Reading a minibinder interface on a four-helix bundle

The target was a four-helix bundle protein from Bacteroidota, possibly a single domain of a longer chain. Its site lay mostly across helices, with a hydrophobic center bordered by acidic side chains.

Target sequence: MENTGNRIVDISFEFALNVIKFTEMLEDQRIYRLADQLWRSGTSIGANIEEAQCAETRLDFIHKLKIAAKECEETSYWLKICRRHERYPFDESLWQQNEEIKRILSAIIGTSRRRLNNRNRKQ

Starting minibinder, 69 residues: QLWSAAFGERIFIRVAYDHLKARGVDSPKLAKRIAKEFLKENLHPKTATQKEFYKLLRNFRKFLRKEYN

The two are predicted to dock like this:
Amino acid sequence: MENTGNRIVDISFEFALNVIKFTEMLEDQRIYRLADQLWRSGTSIGANIEEAQCAETRLDFIHKLKIAAKECEETSYWLKICRRHERYPFDESLWQQNEEIKRILSAIIGTSRRRLNNRNRKQ
Amino acid sequence: QLWSAAFGERIFIRVAYDHLKARGVDSPKLAKRIAKEFLKENLHPKTATQKEFYKLLRNFRKFLRKEYN
């Protein structure tokens, strides 16, 4: 499952690896609390996206992706702190990767919700 | 806040692979074996939390340096 051919799964996995690397650098600079928070939120994105691939219902699929999107928003918050702080490192590539994941998740969730609503009208 | 066992395993496999490749060993099969055996011996998958994976990852890097230097 190293390269699944599923774009959102693959990019969020690579993002998780990049977050881990960046948080190790934060720890080297003794920025422990931020590293902890960023590690948790950043790796949760890919974890929830992978869980969504095993969803048995469209509702469960949407739910898992919404959790991933929430983790993207939290990740943005911690990265903004890195960007704004004079002495913290900031990784522009991580910022852009997180923004891309947010956009893709928003599109997938939107499409899935529309499909769910159409089906539910028959029930 | 749990990583799925599958996601956590993928992380450890990639870490093992990168470690081996940096030392001239390009073997996805070996990396997978090393990572899976380490997790089997050190993690209770039904109760594993994201924080437990985080702590184990540091130990895994130490293990790799010691056993596959």

All structures and all judgments about binding here came from computation, not from measurement.

In the starting model, the binder's first helix laid Phe7, Arg10, Ile11 and Arg14 around target Phe13, while Trp3 reached target Trp39 from a loop. The binder's third helix brought Gln50 and Tyr54 to Trp39 as well, and turned Arg58 and Arg61 toward target Glu27 and Glu24. Each step mutated the best design so far, called the current lead, and was compared with it.

Step 1 made the binder mutation Arg10→Val, which ranked far worse. Arginine had rested against target Phe13 and formed a salt bridge with target Glu50. Valine is short, uncharged and branched at its β-carbon, a shape that helices tolerate poorly. Any of these properties could have mattered, but the variant could not be placed reliably on the target, so its contacts were unknown.

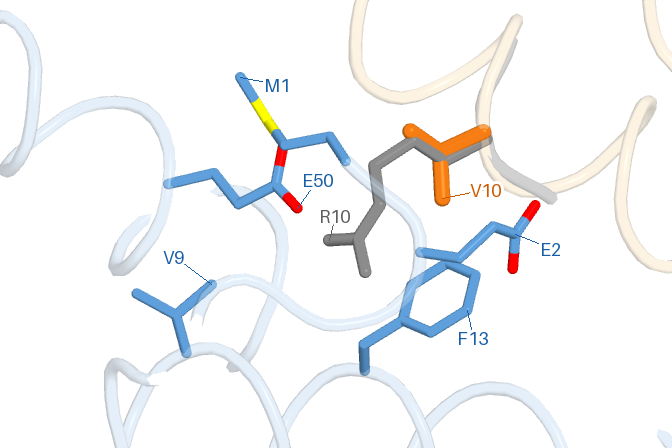
Arg10→Val laid onto the earlier pose, with the old side chain gray, the new one orange and target residues, including Phe13 and Glu50, blue. Dashes in these pictures mark polar contacts in a single prediction; a bond that most other predictions lack is treated as absent in the text.

Step 2 combined Arg10→Pro with Leu57→Lys, and the calculation strongly disfavored the pair. No dependable binding arrangement emerged. Proline lacks the backbone hydrogen that a helix needs, while lysine put a charge where Leu57 had touched the hydrophobic target Ile20. Either mutation could have been responsible.

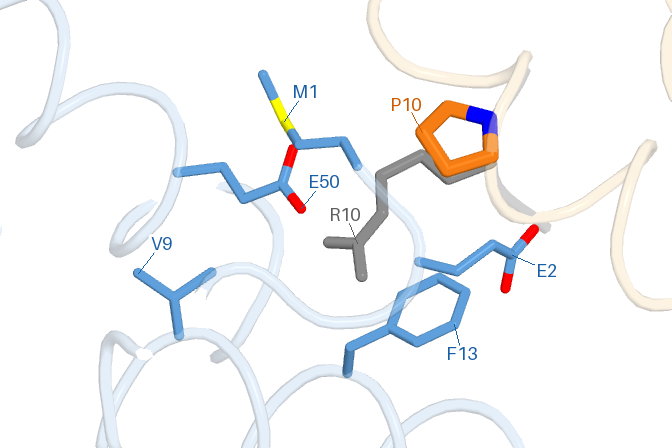
Arg10→Pro superimposed on the earlier pose, near target Phe13 and Glu50.

In step 3, Tyr54→Lys was predicted to be beneficial. The tyrosine, on the third helix, had hydrogen-bonded to target Glu27 and leaned on target Trp39. Lysine kept the Trp39 contact and formed salt bridges with target Glu27 and Asp36, while binder Phe53 also settled against Trp39. A hydrocarbon stem with a positive tip appeared to suit an aromatic ring flanked by acids. This variant became the current lead.

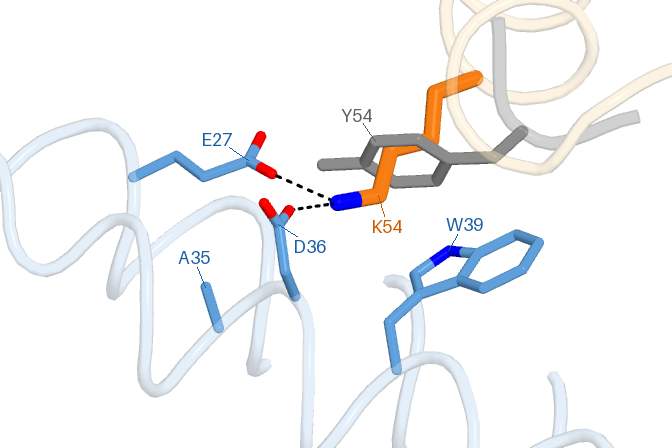
Tyr54→Lys beside target Glu27, Asp36 and Trp39.

Step 4, Phe53→Met with Lys54→Ile, was predicted to be neutral. Both new side chains touched target Trp39, but the lysine's salt bridges were gone. The binder also shifted, bringing its Val15 against target Ile20 and its His19 into a hydrogen bond with target Glu24. Those gains may have offset the loss. The current lead was kept.

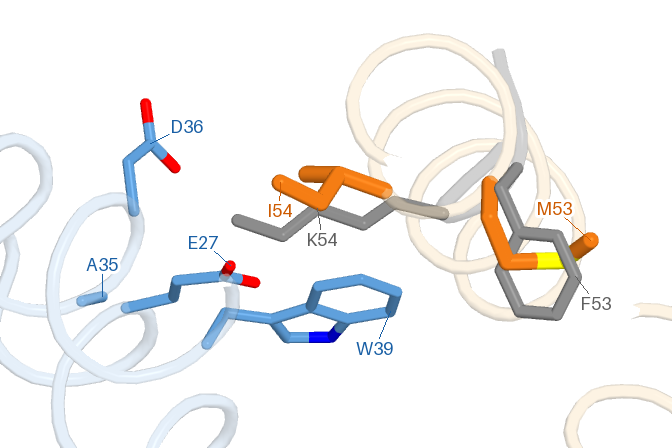
Lys54→Ile and Phe53→Met with target Glu27, Asp36 and Trp39.

Step 5 introduced Arg10→Phe and Ile11→Met, giving what was expected to be a much weaker binder. The mutations removed the charge that paired with target Glu50 and reshaped the side chain nestled among target Phe13, Leu17 and Ile20. The resulting complex was too uncertain to interpret, and the effects could not be separated.

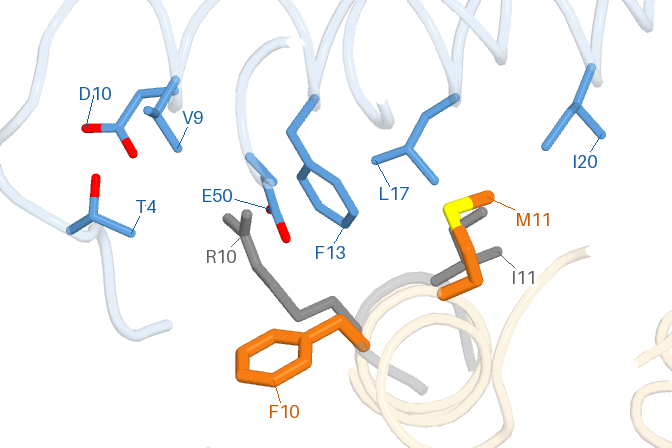
Arg10→Phe and Ile11→Met overlaid on the earlier pose, with target Phe13, Leu17, Ile20 and Glu50.

With Arg10→Glu and Tyr17→Ser in step 6, the modelled interface deteriorated. Glutamate touched target Met1 and Phe13 but could not pair with target Glu50, which would tend to repel it. Serine gave up the tyrosine's contact with Met1. Either loss may have contributed, and a salt bridge gained between binder Arg58 and target Glu27 did not make up the difference.

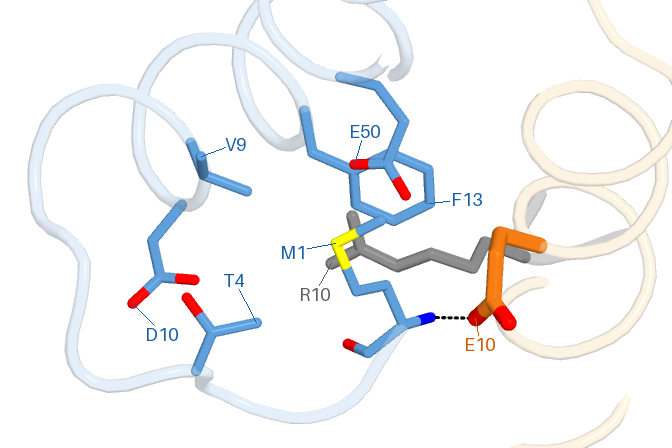
Arg10→Glu among target Met1, Phe13 and Glu50.

Step 7 paired Ile11→Tyr with Arg61→Lys and ranked far worse. Lysine preserved the charge that had engaged target Glu24, though with less reach, whereas tyrosine brought a large, polar-tipped ring to the hydrophobic patch around target Leu17. Crowding there was a plausible cause, but the pair yielded no trustworthy model in which to check it.

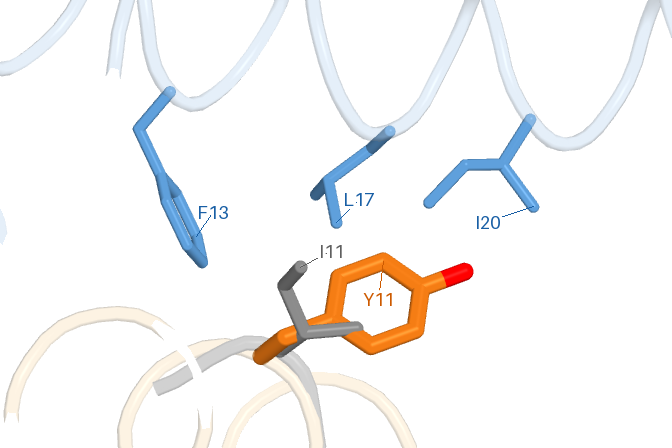
Ile11→Tyr with target Phe13, Leu17 and Ile20.

Step 8 tested Arg10→Ile alone, and it was strongly disfavored by the calculation. Isoleucine still met target Phe13 but made no contact with target Glu50. Like valine, it is β-branched, so a side chain that was bulky near the backbone and fell short of Glu50 seemed a poor fit at this helical position.

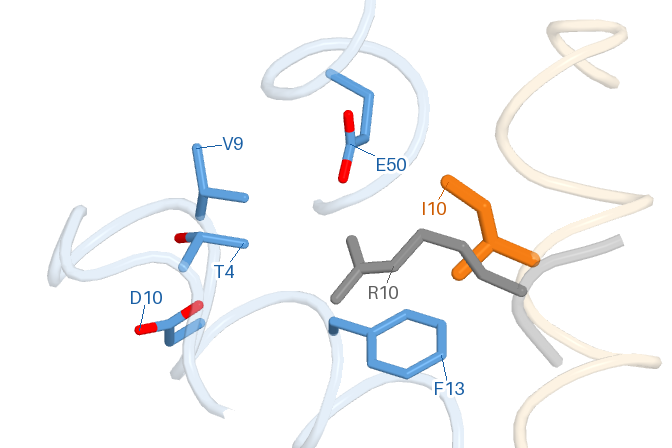
Arg10→Ile near target Phe13 and Glu50.

In step 9, Arg10→Val together with Gln50→Thr was predicted to be highly deleterious. The binder's position on the target was left unresolved. Gln50 had lain against target Trp39 and hydrogen-bonded to the backbone of target Asp36, which the shorter threonine might not reach. Since valine alone had already been costly, the step said little about threonine.

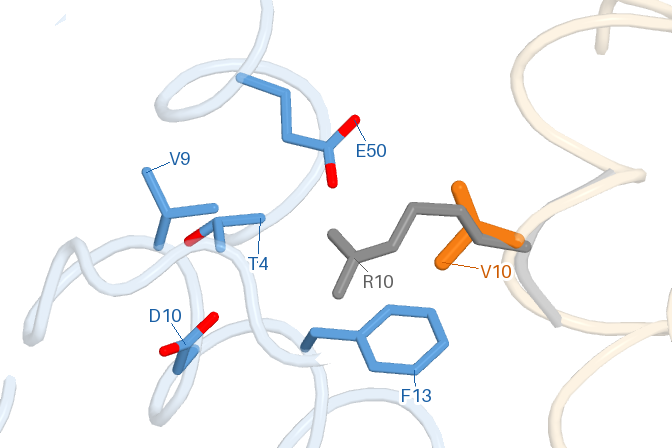
Arg10→Val mapped onto the earlier pose, beside target Val9, Phe13 and Glu50.

Ile11→Trp, in step 10, was expected to produce a far weaker binder. Isoleucine had fitted against target Phe13, Leu17 and Ile20, whereas the tryptophan variant found no convincing placement. Both residues are hydrophobic, so size and shape were the likely problem, in line with the crowding suspected for tyrosine.

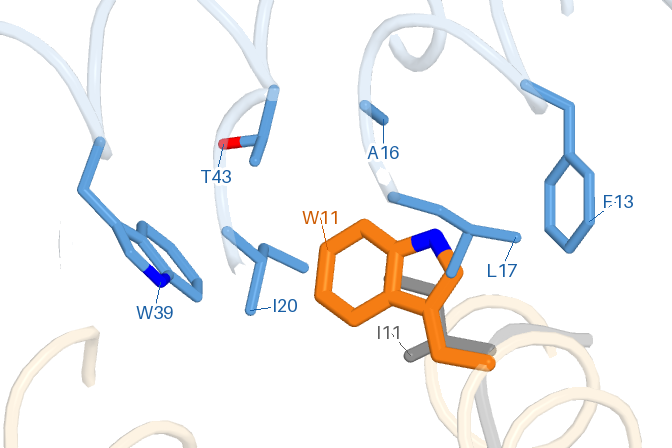
Ile11→Trp with target Phe13, Leu17, Ile20 and Trp39.

Step 11 made Lys54→Phe, and the modelled interface deteriorated sharply. The ring touched target Glu27 and Trp39, but the salt bridges to target Glu27 and Asp36 disappeared. Covering an acid without offering it a polar partner was probably costly. Isoleucine had also removed the charge in step 4, but alongside a second mutation and a shift that brought new contacts.

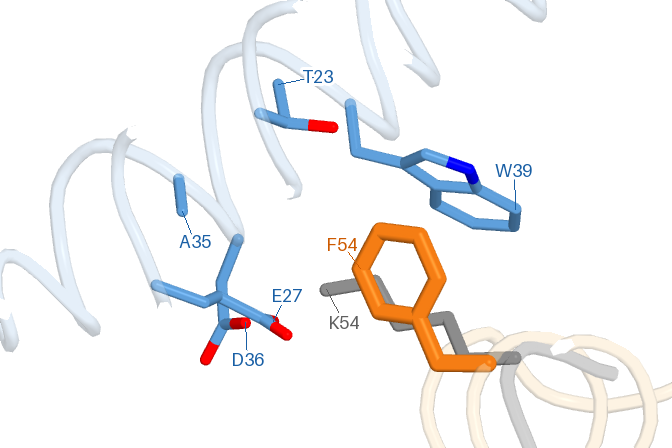
Lys54→Phe next to target Glu27, Asp36 and Trp39.

Step 12, Trp3→Tyr plus Pro28→Tyr, ranked level with the current lead. Tyr3 stayed against target Thr43 and Ala47 and hydrogen-bonded to target Trp39 and Thr43, perhaps replacing the value of tryptophan's packing against Trp39. On the second helix, Tyr28 reached target Glu2, where proline had only grazed target Met1. Neither mutation was carried forward.

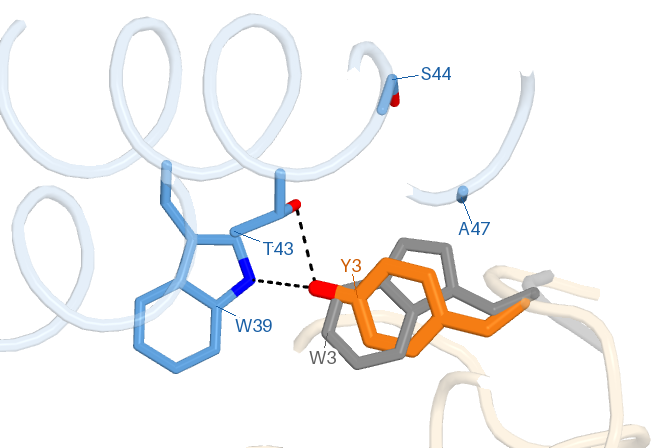
Trp3→Tyr with target Trp39, Thr43, Ser44 and Ala47.

In step 13, Gly8→Ile was favored by the calculation. Neither residue made a persistent contact with the target, so direct contacts did not explain the gain. Elsewhere, binder Gln1 gained hydrogen bonds to target Arg40 and Ser44, and binder Trp3 met Arg40, while binder Phe7 lost some packing, including that with target Phe13 and Ala16. Replacing a flexible glycine may have steadied the first helix and adjusted its seating. The variant, which retained Lys54, became the current lead.

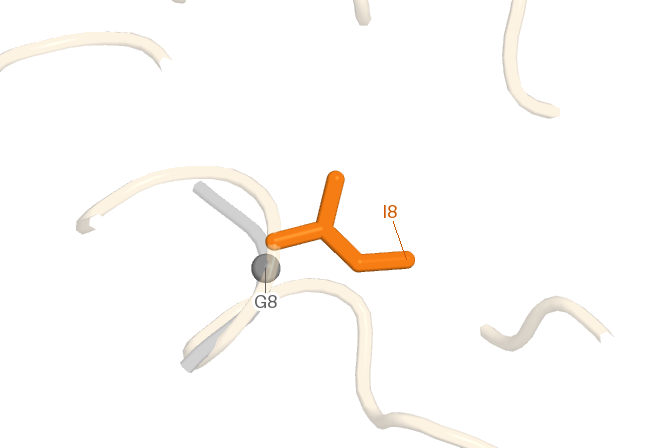
Gly8→Ile, with no target residue close enough to be drawn.

Step 14 combined Arg10→Leu with Pro45→Ser and ranked better. Leucine gave up the salt bridge but lay against both target Phe13 and Glu50, so a positive charge was not essential here. It branches farther from the backbone than valine or isoleucine, which may have suited both the helix and the reach to Glu50. Binder position 45, in a loop, had no lasting target contact before or after, but an indirect effect was possible and neither mutation could be credited alone. Both entered the current lead.

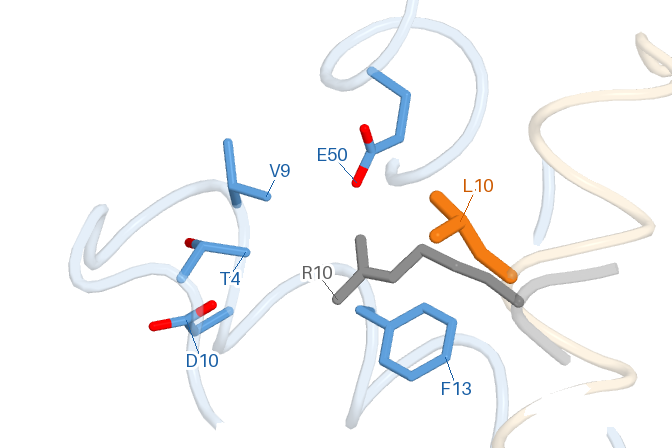
Arg10→Leu alongside target Phe13 and Glu50.

Phe53→Arg and Lys54→Arg, in step 15, were predicted to be strongly deleterious. Both original residues had touched target Trp39, and the lysine had paired with target Glu27 and Asp36. Keeping a positive charge at position 54 was evidently not enough. The lost aromatic ring or the bulk of adjacent arginines could have been to blame, but no reliable complex was available to decide.

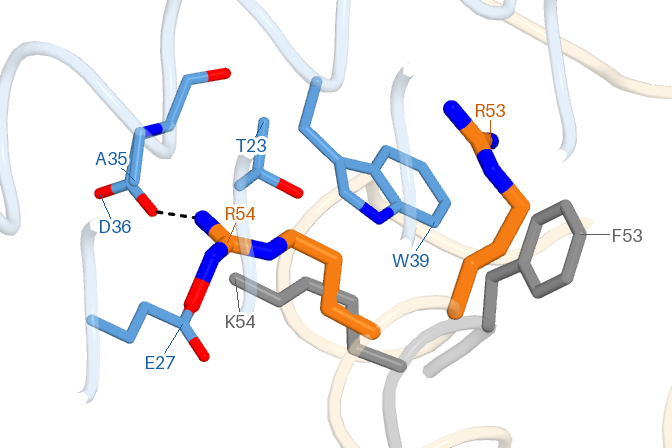
Lys54→Arg and Phe53→Arg near target Glu27, Asp36 and Trp39.

Step 16, Phe7→Asp, ranked far worse. The ring had covered target Gly46 and Ala47, whose small size leaves room for a large partner, and had touched target Glu50. Aspartate would probably leave that surface uncovered and set one acid beside another, although the variant's placement was too doubtful to confirm this.

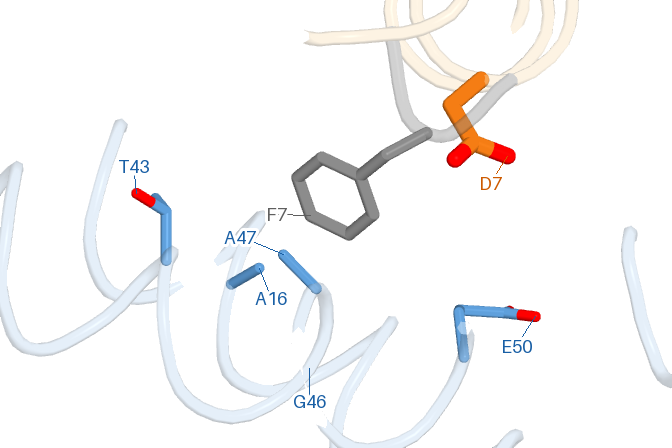
Phe7→Asp with target Gly46, Ala47 and Glu50.

In step 17, Leu57→Ile was predicted to be neutral. Leucine had only brushed target Ile20 and Glu24, and isoleucine made firmer contact with Ile20. This position on the third helix seemed to accept either hydrophobic shape, and the current lead was retained.

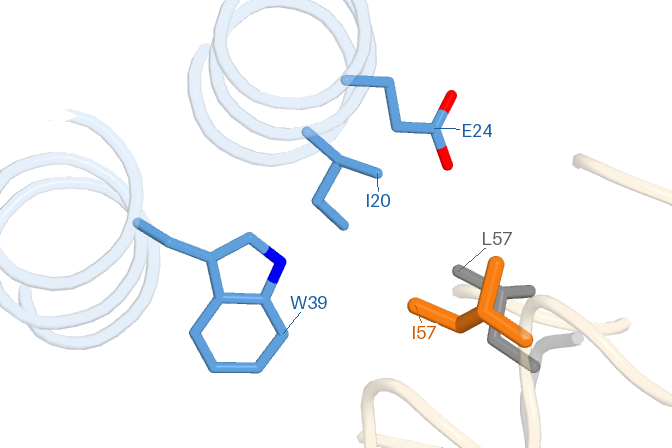
Leu57→Ile beside target Ile20, Glu24 and Trp39.

The best design overall was the one from step 14, carrying Gly8→Ile, Arg10→Leu, Pro45→Ser and Tyr54→Lys. It ranked far better than the start, and its interface was predicted with confidence.

Final sequence: QLWSAAFIELIFIRVAYDHLKARGVDSPKLAKRIAKEFLKENLHSKTATQKEFKKLLRNFRKFLRKEYN

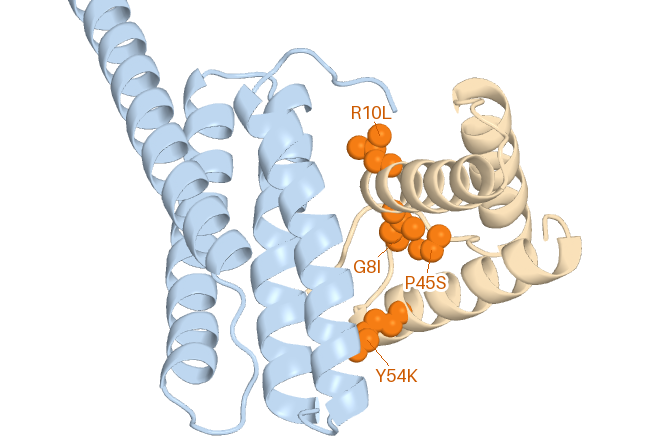
The whole final complex, with the target pale blue, the binder pale orange and side chains that differ from the start shown as orange spheres.

Taken together, the predictions favored a first helix that presented well-fitted hydrophobic side chains: Phe7 over target Gly46 and Ala47, Leu10 against target Phe13 and Glu50, and a compact Ile11 among target Phe13, Leu17 and Ile20. Arginine also served at position 10, and isoleucine was preferred to glycine at position 8. Binder Arg14, paired with target Glu14, was never varied. In the preceding loop, position 3 appeared to accept tryptophan or tyrosine near target Trp39 and Thr43.

On the third helix, the predictions favored Lys54 reaching across target Trp39 to Glu27 and Asp36. Binder Gln50 and a hydrophobic residue at 53 accompanied it on Trp39, and binder Arg61 paired with target Glu24, though none of these was tested alone. The calculations argued against β-branched residues at binder position 10, large aromatic rings at 11, an acid at 7 and phenylalanine at 54. With less certainty, because they came in paired mutations, they also argued against proline, phenylalanine or glutamate at 10 and adjacent arginines at 53 and 54.